# Side-chain replacements in a minibinder against a cupin protein

The surface covered by the binder combined an exposed strand edge of a cupin type-2 domain-containing protein with a neighboring aromatic patch and the chain's C-terminal tail. All structures and binding outcomes described here were computed predictions, not experimental measurements.

Target sequence: MCAGLAACPPRTGYLACHRHTQAEIYYITAGSGVVVIDGTEHVVSKGAVVFIPGDAEHGVRNEGEESLEWFYVFPTAGFGDVVYRFSRETKL

Starting binder, 73 residues: MEFISTLVEMLSFFADGTTLRERMYLIRDGNRDYQVLIQVDSKGNVRVQIIAGDISDSLYQRLKRKAIEEFLQ

Predicted complex (target, then binder):
Amino acid sequence: MCAGLAACPPRTGYLACHRHTQAEIYYITAGSGVVVIDGTEHVVSKGAVVFIPGDAEHGVRNEGEESLEWFYVFPTAGFGDVVYRFSRETKL
Amino acid sequence: MEFISTLVEMLSFFADGTTLRERMYLIRDGNRDYQVLIQVDSKGNVRVQIIAGDISDSLYQRLKRKAIEEFLQ
């Protein structure tokens, strides 16, 4: 298991769409933005809870004027298991 | 080659007490922009992934070096 904090800066911040075998939960702690899950856009704001199924392609974008921040948790054994598969993945 | 911006930052805490810092950078080389994920854990392990499809080994190494330099600032 790991837990962490993420931040996307205003207007230009985003987490590129990627996938991993682990399911994940986001809890939005600040701002508003869009979470994309398997191509479907979900508008989120502070207080939103998002479940991302295992192997679902997902990403985040912030086109707003405030920092978009969230808490996340997912099962992992450690650094070796946190390897993202991007839609346009290249060398590791 | 030019660092443009940080797209996202993440800090993860693992059950064994180790941590992982992750940043997605936007880096420009010529007329192309590249999204570069750098991951550095609390033990000093580093991984760099570049979202660009097929690129040459030379370009990969240059982008990786730039991302590491930016991370260490």
């Amino acid at each position: 298991m790991c837990a962490g904090l993420a931040a996307c800066p205003p207007r230009t911040g985003y987490l590129a769409c990627h996938r991993h075998t682990q399911a994940e939960i986001y809890y939005i702690t600040a701002g508003s933005g869009v979470v994309v899950i398997d191509g479907t856009e979900h508008v989120v704001s502070k207080g939103a809870v998002v479940f991302i199924p295992g192997d679902a392609e997902h990403g985040v974008r912030n086109e707003g004027e405030e920092s978009l921040e969230w808490f996340y948790v997912f099962p992992t054994a450690g650094f070796g298991d946190v390897v993202y598969r991007f839609s346009r993945e290249t060398k590791l | 080659m030019e660092f443009i911006s940080t797209l996202v930052e993440m800090l993860s805490f693992f059950a064994d007490g180790t941590t992982l810092r992750e940043r997605m950078y936007l880096i420009r080389d010529g007329n192309r922009d590249y999204q570069v994920l750098i991951q550095v854990d609390s033990k000093g392990n580093v991984r760099v992934q570049i979202i660009a499809g097929d690129i040459s080994d030379s370009l990969y190494q240059r982008l990786k070096r730039k991302a590491i330099e930016e991370f260490l600032q």

The binder's first strand paired with the target backbone from Ala3 to Ala7, and its sheet lay against target Tyr14, Tyr72, Phe79, Tyr84 and Phe86. Each variant was compared with the parent sequence, the best design up to that point.

## 1. A15P + D41S

Binder Ala15, in a loop, grazed target Met1, and Asp41, in the third strand, lay against target Phe79. The calculation showed no preference between this variant and the parent sequence. Pro15 packed on Met1, while Ser41 made no steady contact and neighboring binder residues loosened around Phe79. Gain and loss may have cancelled.

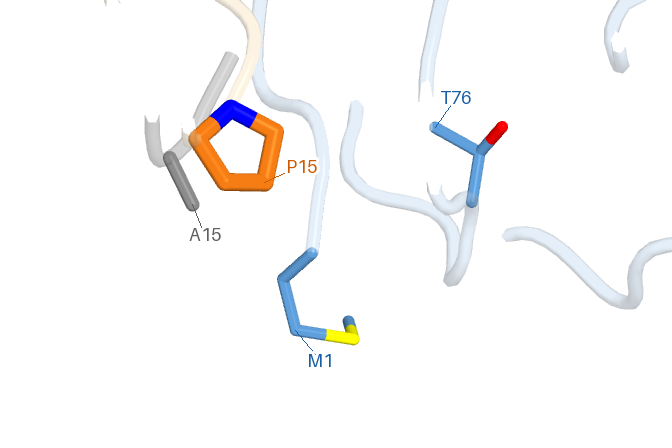
A15P beside target Met1 and Thr76, with the old side chain gray, the new one orange and target residues blue. Each close-up shows one of several predicted models, with close polar atoms joined by dashes; the description keeps to bonds found in a majority of the models.

## 2. L7F + E22R + A52L

Binder Leu7 packed on target Tyr14, Glu22 hydrogen-bonded to target Tyr84, and Ala52 paired with the backbone of target Arg88. The combination was disfavored by the calculation. Phe7 kept the old contacts and Arg22 reached both Tyr72 and Tyr84 of the target, but Leu52 traded backbone pairing for packing. That trade may have been costly, although no replacement was isolated.

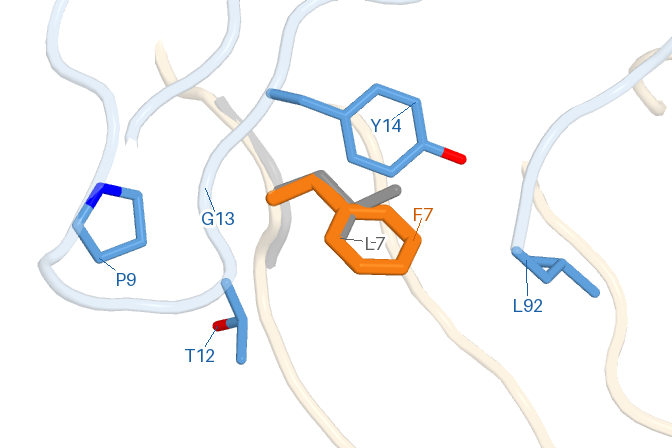
L7F with target Pro9, Thr12, Gly13, Tyr14 and Leu92.

## 3. V48R + S56V

Neither binder Val48, in the fourth strand, nor Ser56, in a loop, touched the target steadily. The calculation disfavored the pair. The new residues also made no steady contact, and binder Leu20 left target Val82. The contacts offered little explanation; the binder's own fold may have suffered.

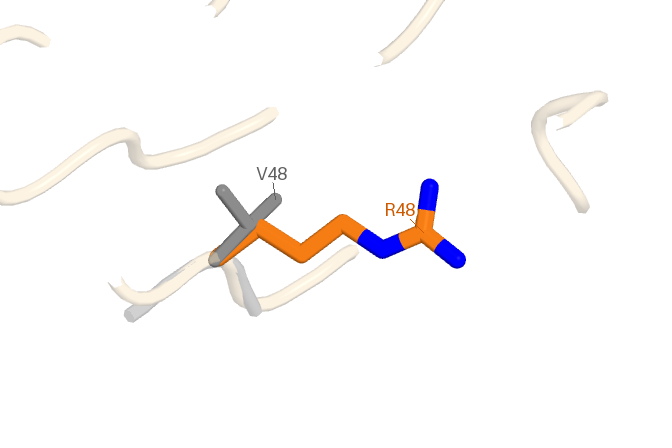
V48R, with no target residue near enough to be drawn.

## 4. L37V

Binder Leu37, in the third strand, packed on target Tyr84 and Phe86. With valine there, the calculated result was essentially unchanged. Val37 still reached both rings, and new backbone pairing with the target's tail accompanied losses at target Leu15 and Val82. A smaller hydrophobic residue appeared adequate.

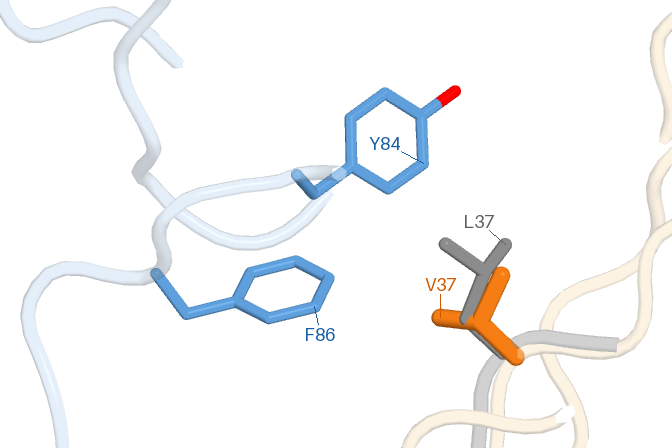
L37V with target Tyr84 and Phe86.

## 5. E9D + M10Y + R47E

Binder Glu9 paired with the backbone of target Ala7, and Met10 packed among target Ala6, Leu15, Tyr72 and Tyr84. Binder Arg47 hydrogen-bonded to the backbone of target Phe79 and Val82 and packed on Phe79 and Val83. This variant was strongly disfavored by the calculation. Asp9 kept its pairing, Tyr10 lost Tyr84, and Glu47 had no steady contact. A carboxylate cannot donate hydrogen bonds to backbone carbonyls as arginine does, which probably contributed.

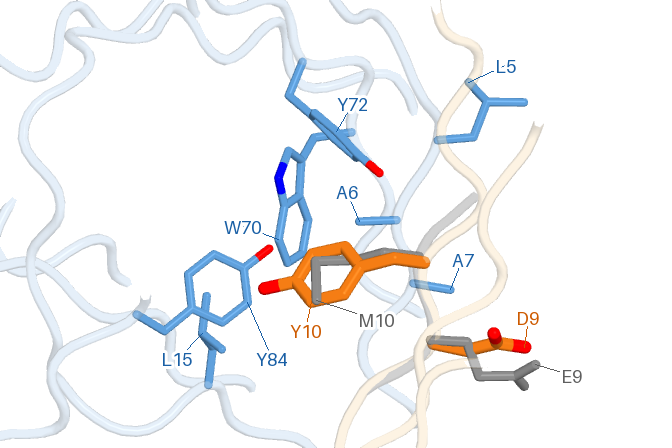
M10Y and E9D with target Ala6, Ala7, Leu15, Tyr72 and Tyr84.

## 6. M10D

This replacement affected only binder Met10, which lay among target Ala6, Leu15, Tyr72 and Tyr84. It was disfavored by the calculation. Asp10 hydrogen-bonded to Tyr72 but no longer packed on Leu15 or Tyr84. The largely nonpolar site probably suited a long, flexible side chain better than a short, charged one.

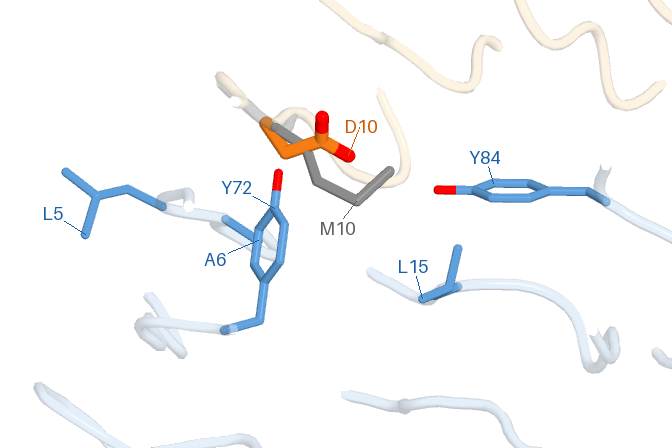
M10D with target Ala6, Leu15, Tyr72 and Tyr84.

## 7. L37F

Binder Leu37, resting on target Tyr84 and Phe86, was replaced by phenylalanine. The calculation favored the change, and the variant became the parent sequence. Phe37 had the same partners, so the benefit presumably came from a broader aromatic surface against their rings.

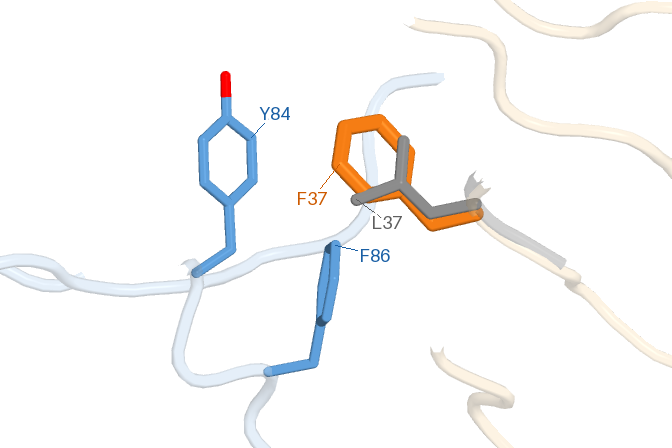
L37F with target Tyr84 and Phe86.

## 8. E9V + F13H + R47N

Binder Glu9 and Phe13 paired with the backbone of target Ala7 and Ala3, respectively, while Arg47 held the target's Phe79–Val82 segment. The calculation heavily disfavored the three replacements together. Val9 and His13 preserved the pairing, but Asn47 made no steady contact, and binder Phe14, Leu20 and Gln39 all lost target Val82. Asparagine was probably too short to stand in for arginine, though it was not tested alone.

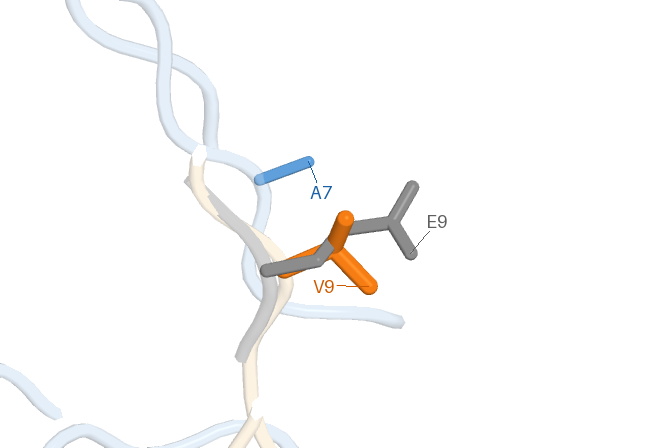
E9V with target Ala7.

## 9. F13D + G53P

Binder Phe13 met target Ala3 only through the backbone, and Gly53, in a loop, had no steady contact in the parent sequence. This pair was favored by the calculation and carried forward. Asp13 kept the pairing, Pro53 packed on target Glu89, and binder Ile50 and Ala52 paired with the backbone of target Lys91 and Glu89. Proline may have stiffened the loop beside the tail, but the two effects were not separated.

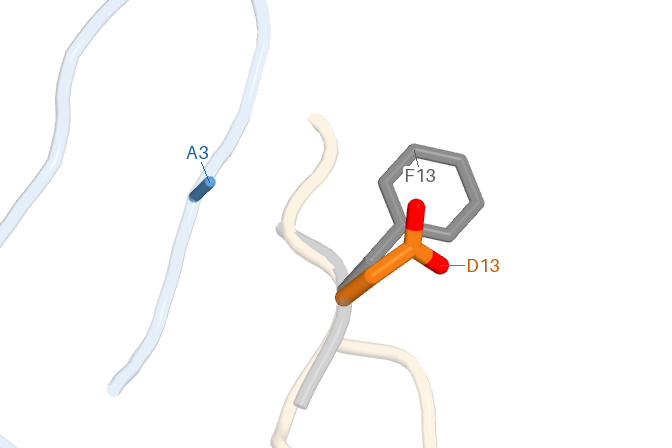
F13D with target Ala3.

## 10. V8A

Binder Val8, in the first strand, packed on target Cys8, Tyr14 and Leu15. Alanine was neither favored nor disfavored by the calculation. Ala8 retained only Leu15, and a salt bridge from binder Asp57 to target Lys91 disappeared. Valine's extra packing apparently added little.

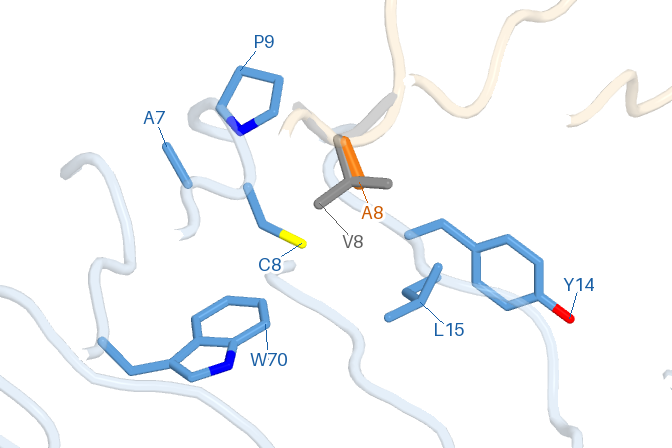
V8A with target Cys8, Tyr14, Leu15 and Trp70.

## 11. E9D + R47H

Binder Glu9 paired with target Ala7, while Arg47 hydrogen-bonded to the backbone of target Phe79 and Val82 and packed on Phe79 and Leu92. The calculation disfavored this variant. Asp9 stayed paired, whereas His47 lost the hydrogen bonds and only brushed its neighbors. Arginine's reach again seemed important, although a cost from Asp9 could not be excluded.

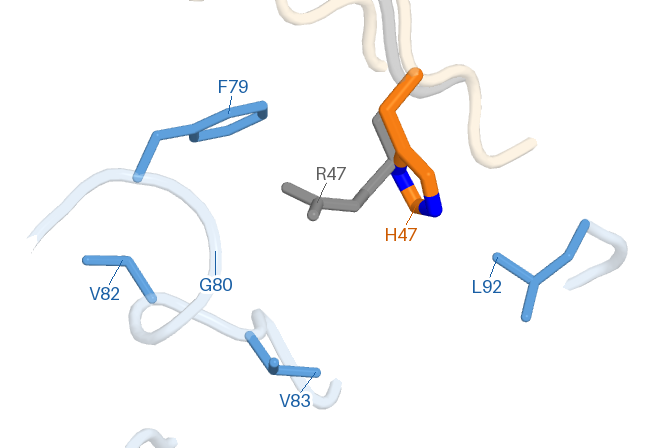
R47H with target Phe79, Val82, Val83 and Leu92.

## 12. V8S + E9L + M10I

In the binder's first strand, Val8 packed on target Cys8, Tyr14 and Leu15, Glu9 paired with target Ala7, and Met10 packed on target Ala6, Leu15 and Tyr72. Replacing all three was strongly disfavored by the calculation. Ser8 exchanged its packing for a hydrogen bond to the Tyr14 backbone, Leu9 added contact with target Pro9, and Ile10 kept methionine's partners. A polar residue at 8 or a branched one at 10 may have fitted poorly, but the contacts did not explain so large a loss.

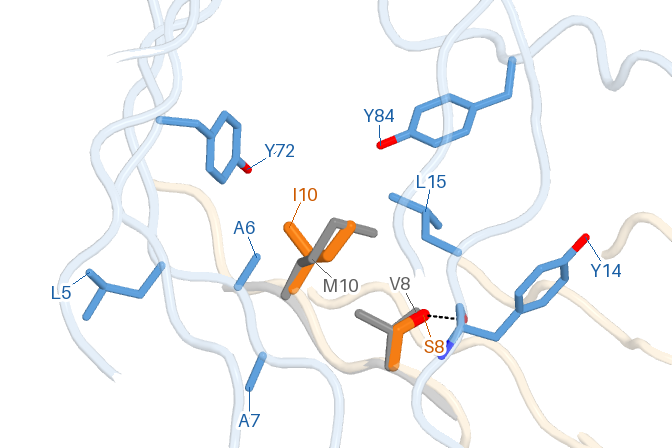
M10I and V8S with target Ala6, Tyr14, Leu15 and Tyr72.

## 13. L11E + Q35E + V46I

Binder Leu11 hydrogen-bonded through its backbone to target Leu5 and Tyr72, Gln35 packed on target Tyr14, and Val46 grazed target Phe79. Favored by the calculation, this variant became the parent sequence. Glu11 kept only the Leu5 pairing, and Ile46 remained peripheral. Glu35 added a hydrogen bond to Tyr14 and a salt bridge with target Arg88, a plausible source of the gain that was not tested alone.

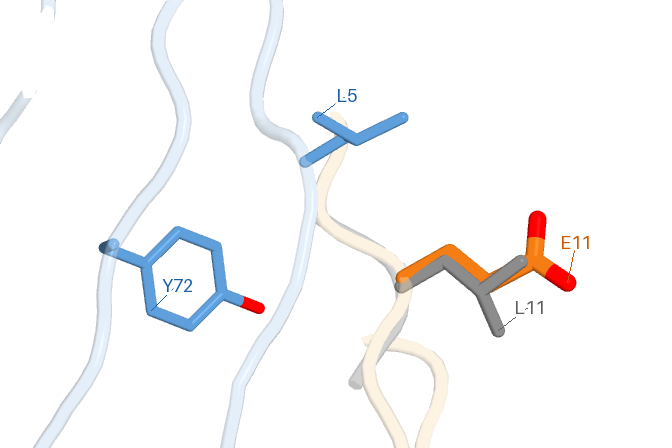
L11E with target Leu5 and Tyr72.

## 14. E11K

Binder Glu11 paired with the backbone of target Leu5. Reversing its charge made no appreciable difference to the calculation. Lys11 paired in the same way, although binder Phe14 lost target Phe79 and Val82. Position 11 seemed to act through its backbone, with little regard for charge.

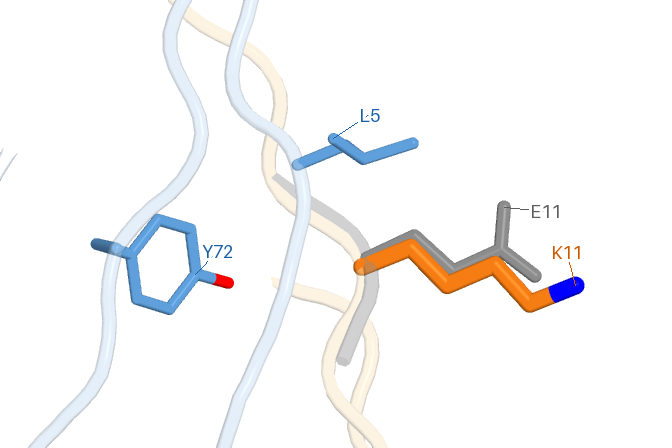
E11K with target Leu5 and Tyr72.

## 15. E9L + E22N + E35V

Binder Glu9 paired with target Ala7, Glu22 packed on and hydrogen-bonded to target Tyr84, and Glu35 engaged target Tyr14 and Arg88. The calculation strongly disfavored this variant. It could not be placed reliably on the target, so its contacts were unknown. Valine could not have formed the Arg88 salt bridge, and asparagine may have fallen short of Tyr84, but these remained conjectures.

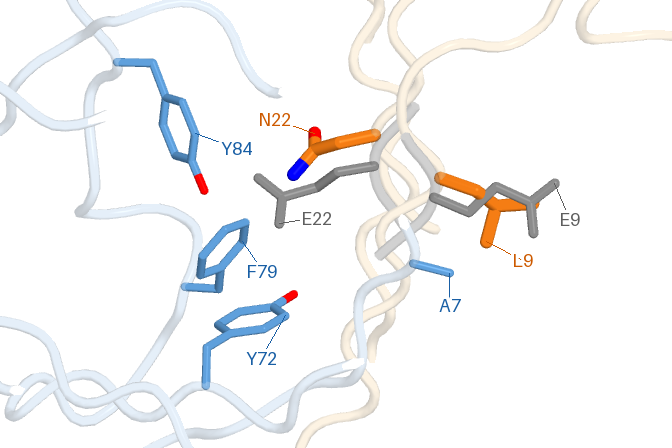
E9L and E22N with target Ala7, Tyr72, Phe79 and Tyr84.

## 16. V8F + E9A + D41Q

Binder Val8 packed on target Cys8, Tyr14 and Leu15, Glu9 paired with target Ala7, and Asp41 lay against target Phe79. This set was disfavored by the calculation. Ala9 and Gln41 kept the old contacts, while Phe8 left Cys8 and Tyr14 for target Ala6 and Trp70, and binder Met10 lost Leu15. The bulky ring may have crowded the strand, though its effect was not isolated.

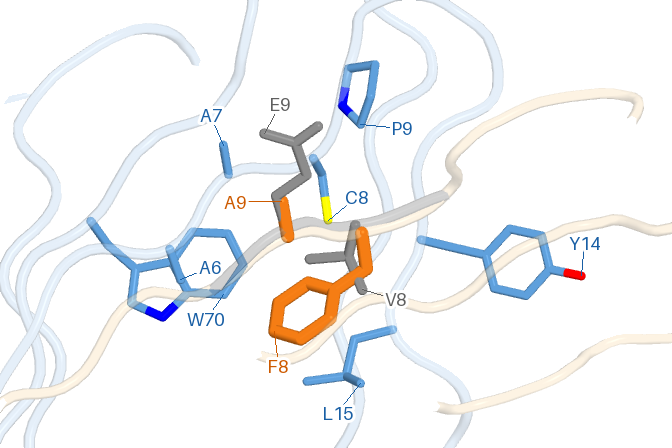
V8F and E9A with target Ala6, Ala7, Cys8, Tyr14, Leu15 and Trp70.

## 17. F37L

Binder Phe37, packed on target Tyr84 and Phe86, was returned to leucine. The reversion was disfavored by the calculation. Leu37 touched the same rings, with mixed gains and losses elsewhere. Together with variants 4 and 7, this suggested that an aromatic side chain fitted the patch better than either aliphatic one.

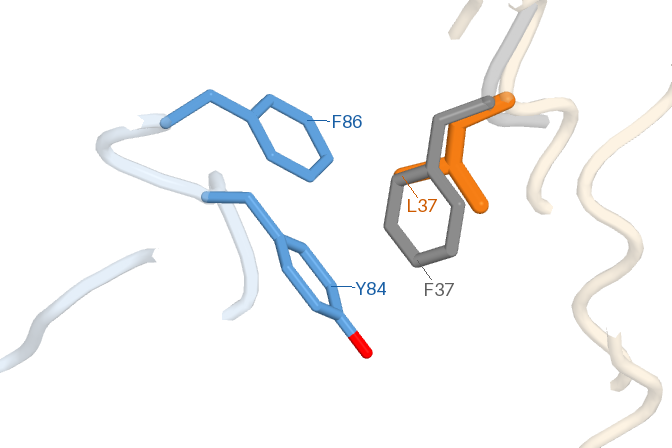
F37L with target Tyr84 and Phe86.

## 18. E9R + D41N

Binder Glu9 paired with target Ala7, and Asp41 rested on target Phe79. The calculation placed the variant about level with the parent sequence. Arg9 and Asn41 preserved those contacts, while binder Met10 regained target Tyr84 and Phe14 lost Phe79. Neither position appeared to need a negative charge.

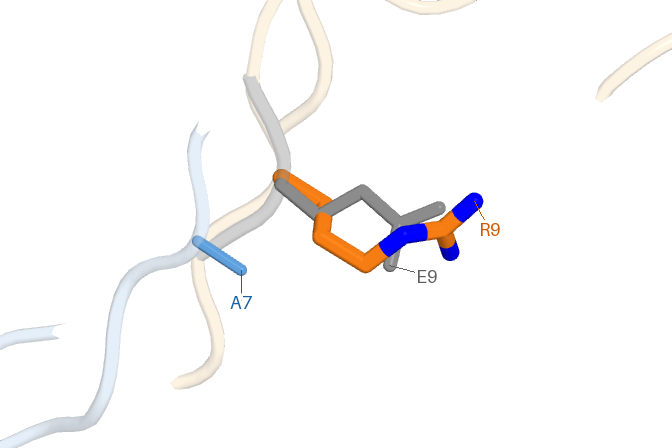
E9R with target Ala7.

## What the predictions favored

Variant 13 was the best design overall, carrying L11E + F13D + Q35E + L37F + V46I + G53P. The calculation strongly favored it over the starting binder, and its interface was predicted with confidence.

Final binder: MEFISTLVEMESDFADGTTLRERMYLIRDGNRDYEVFIQVDSKGNIRVQIIAPDISDSLYQRLKRKAIEEFLQ

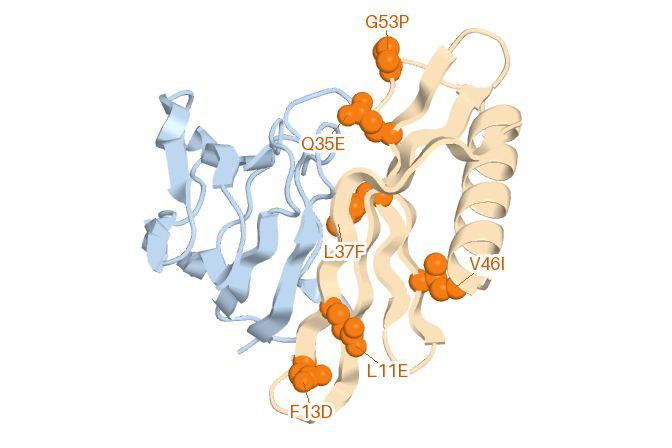
The final complex, with the target pale blue, the binder pale orange and side chains differing from the start as orange spheres.

The predictions favored backbone pairing along both the target's N-terminal strand and its tail from Glu89 to Lys91. Binder positions 9, 11 and 13 paired through the backbone and could carry charged side chains. Position 10 did best as methionine against target Ala6, Leu15 and Tyr72, and position 37 as phenylalanine against target Tyr84 and Phe86.

Evidence from combined replacements also favored the long arginine at binder position 47 beside target Phe79, glutamate at 35 between target Tyr14 and Arg88, and glutamate at 22 against target Tyr84. Binder proline at 53, favored together with aspartate at 13, accompanied pairing with the tail.

The predictions argued against aspartate at binder position 10 and, less directly, against shortening Arg47, removing the glutamates at 22 and 35, or placing a polar or bulky residue at 8, where valine and alanine both served.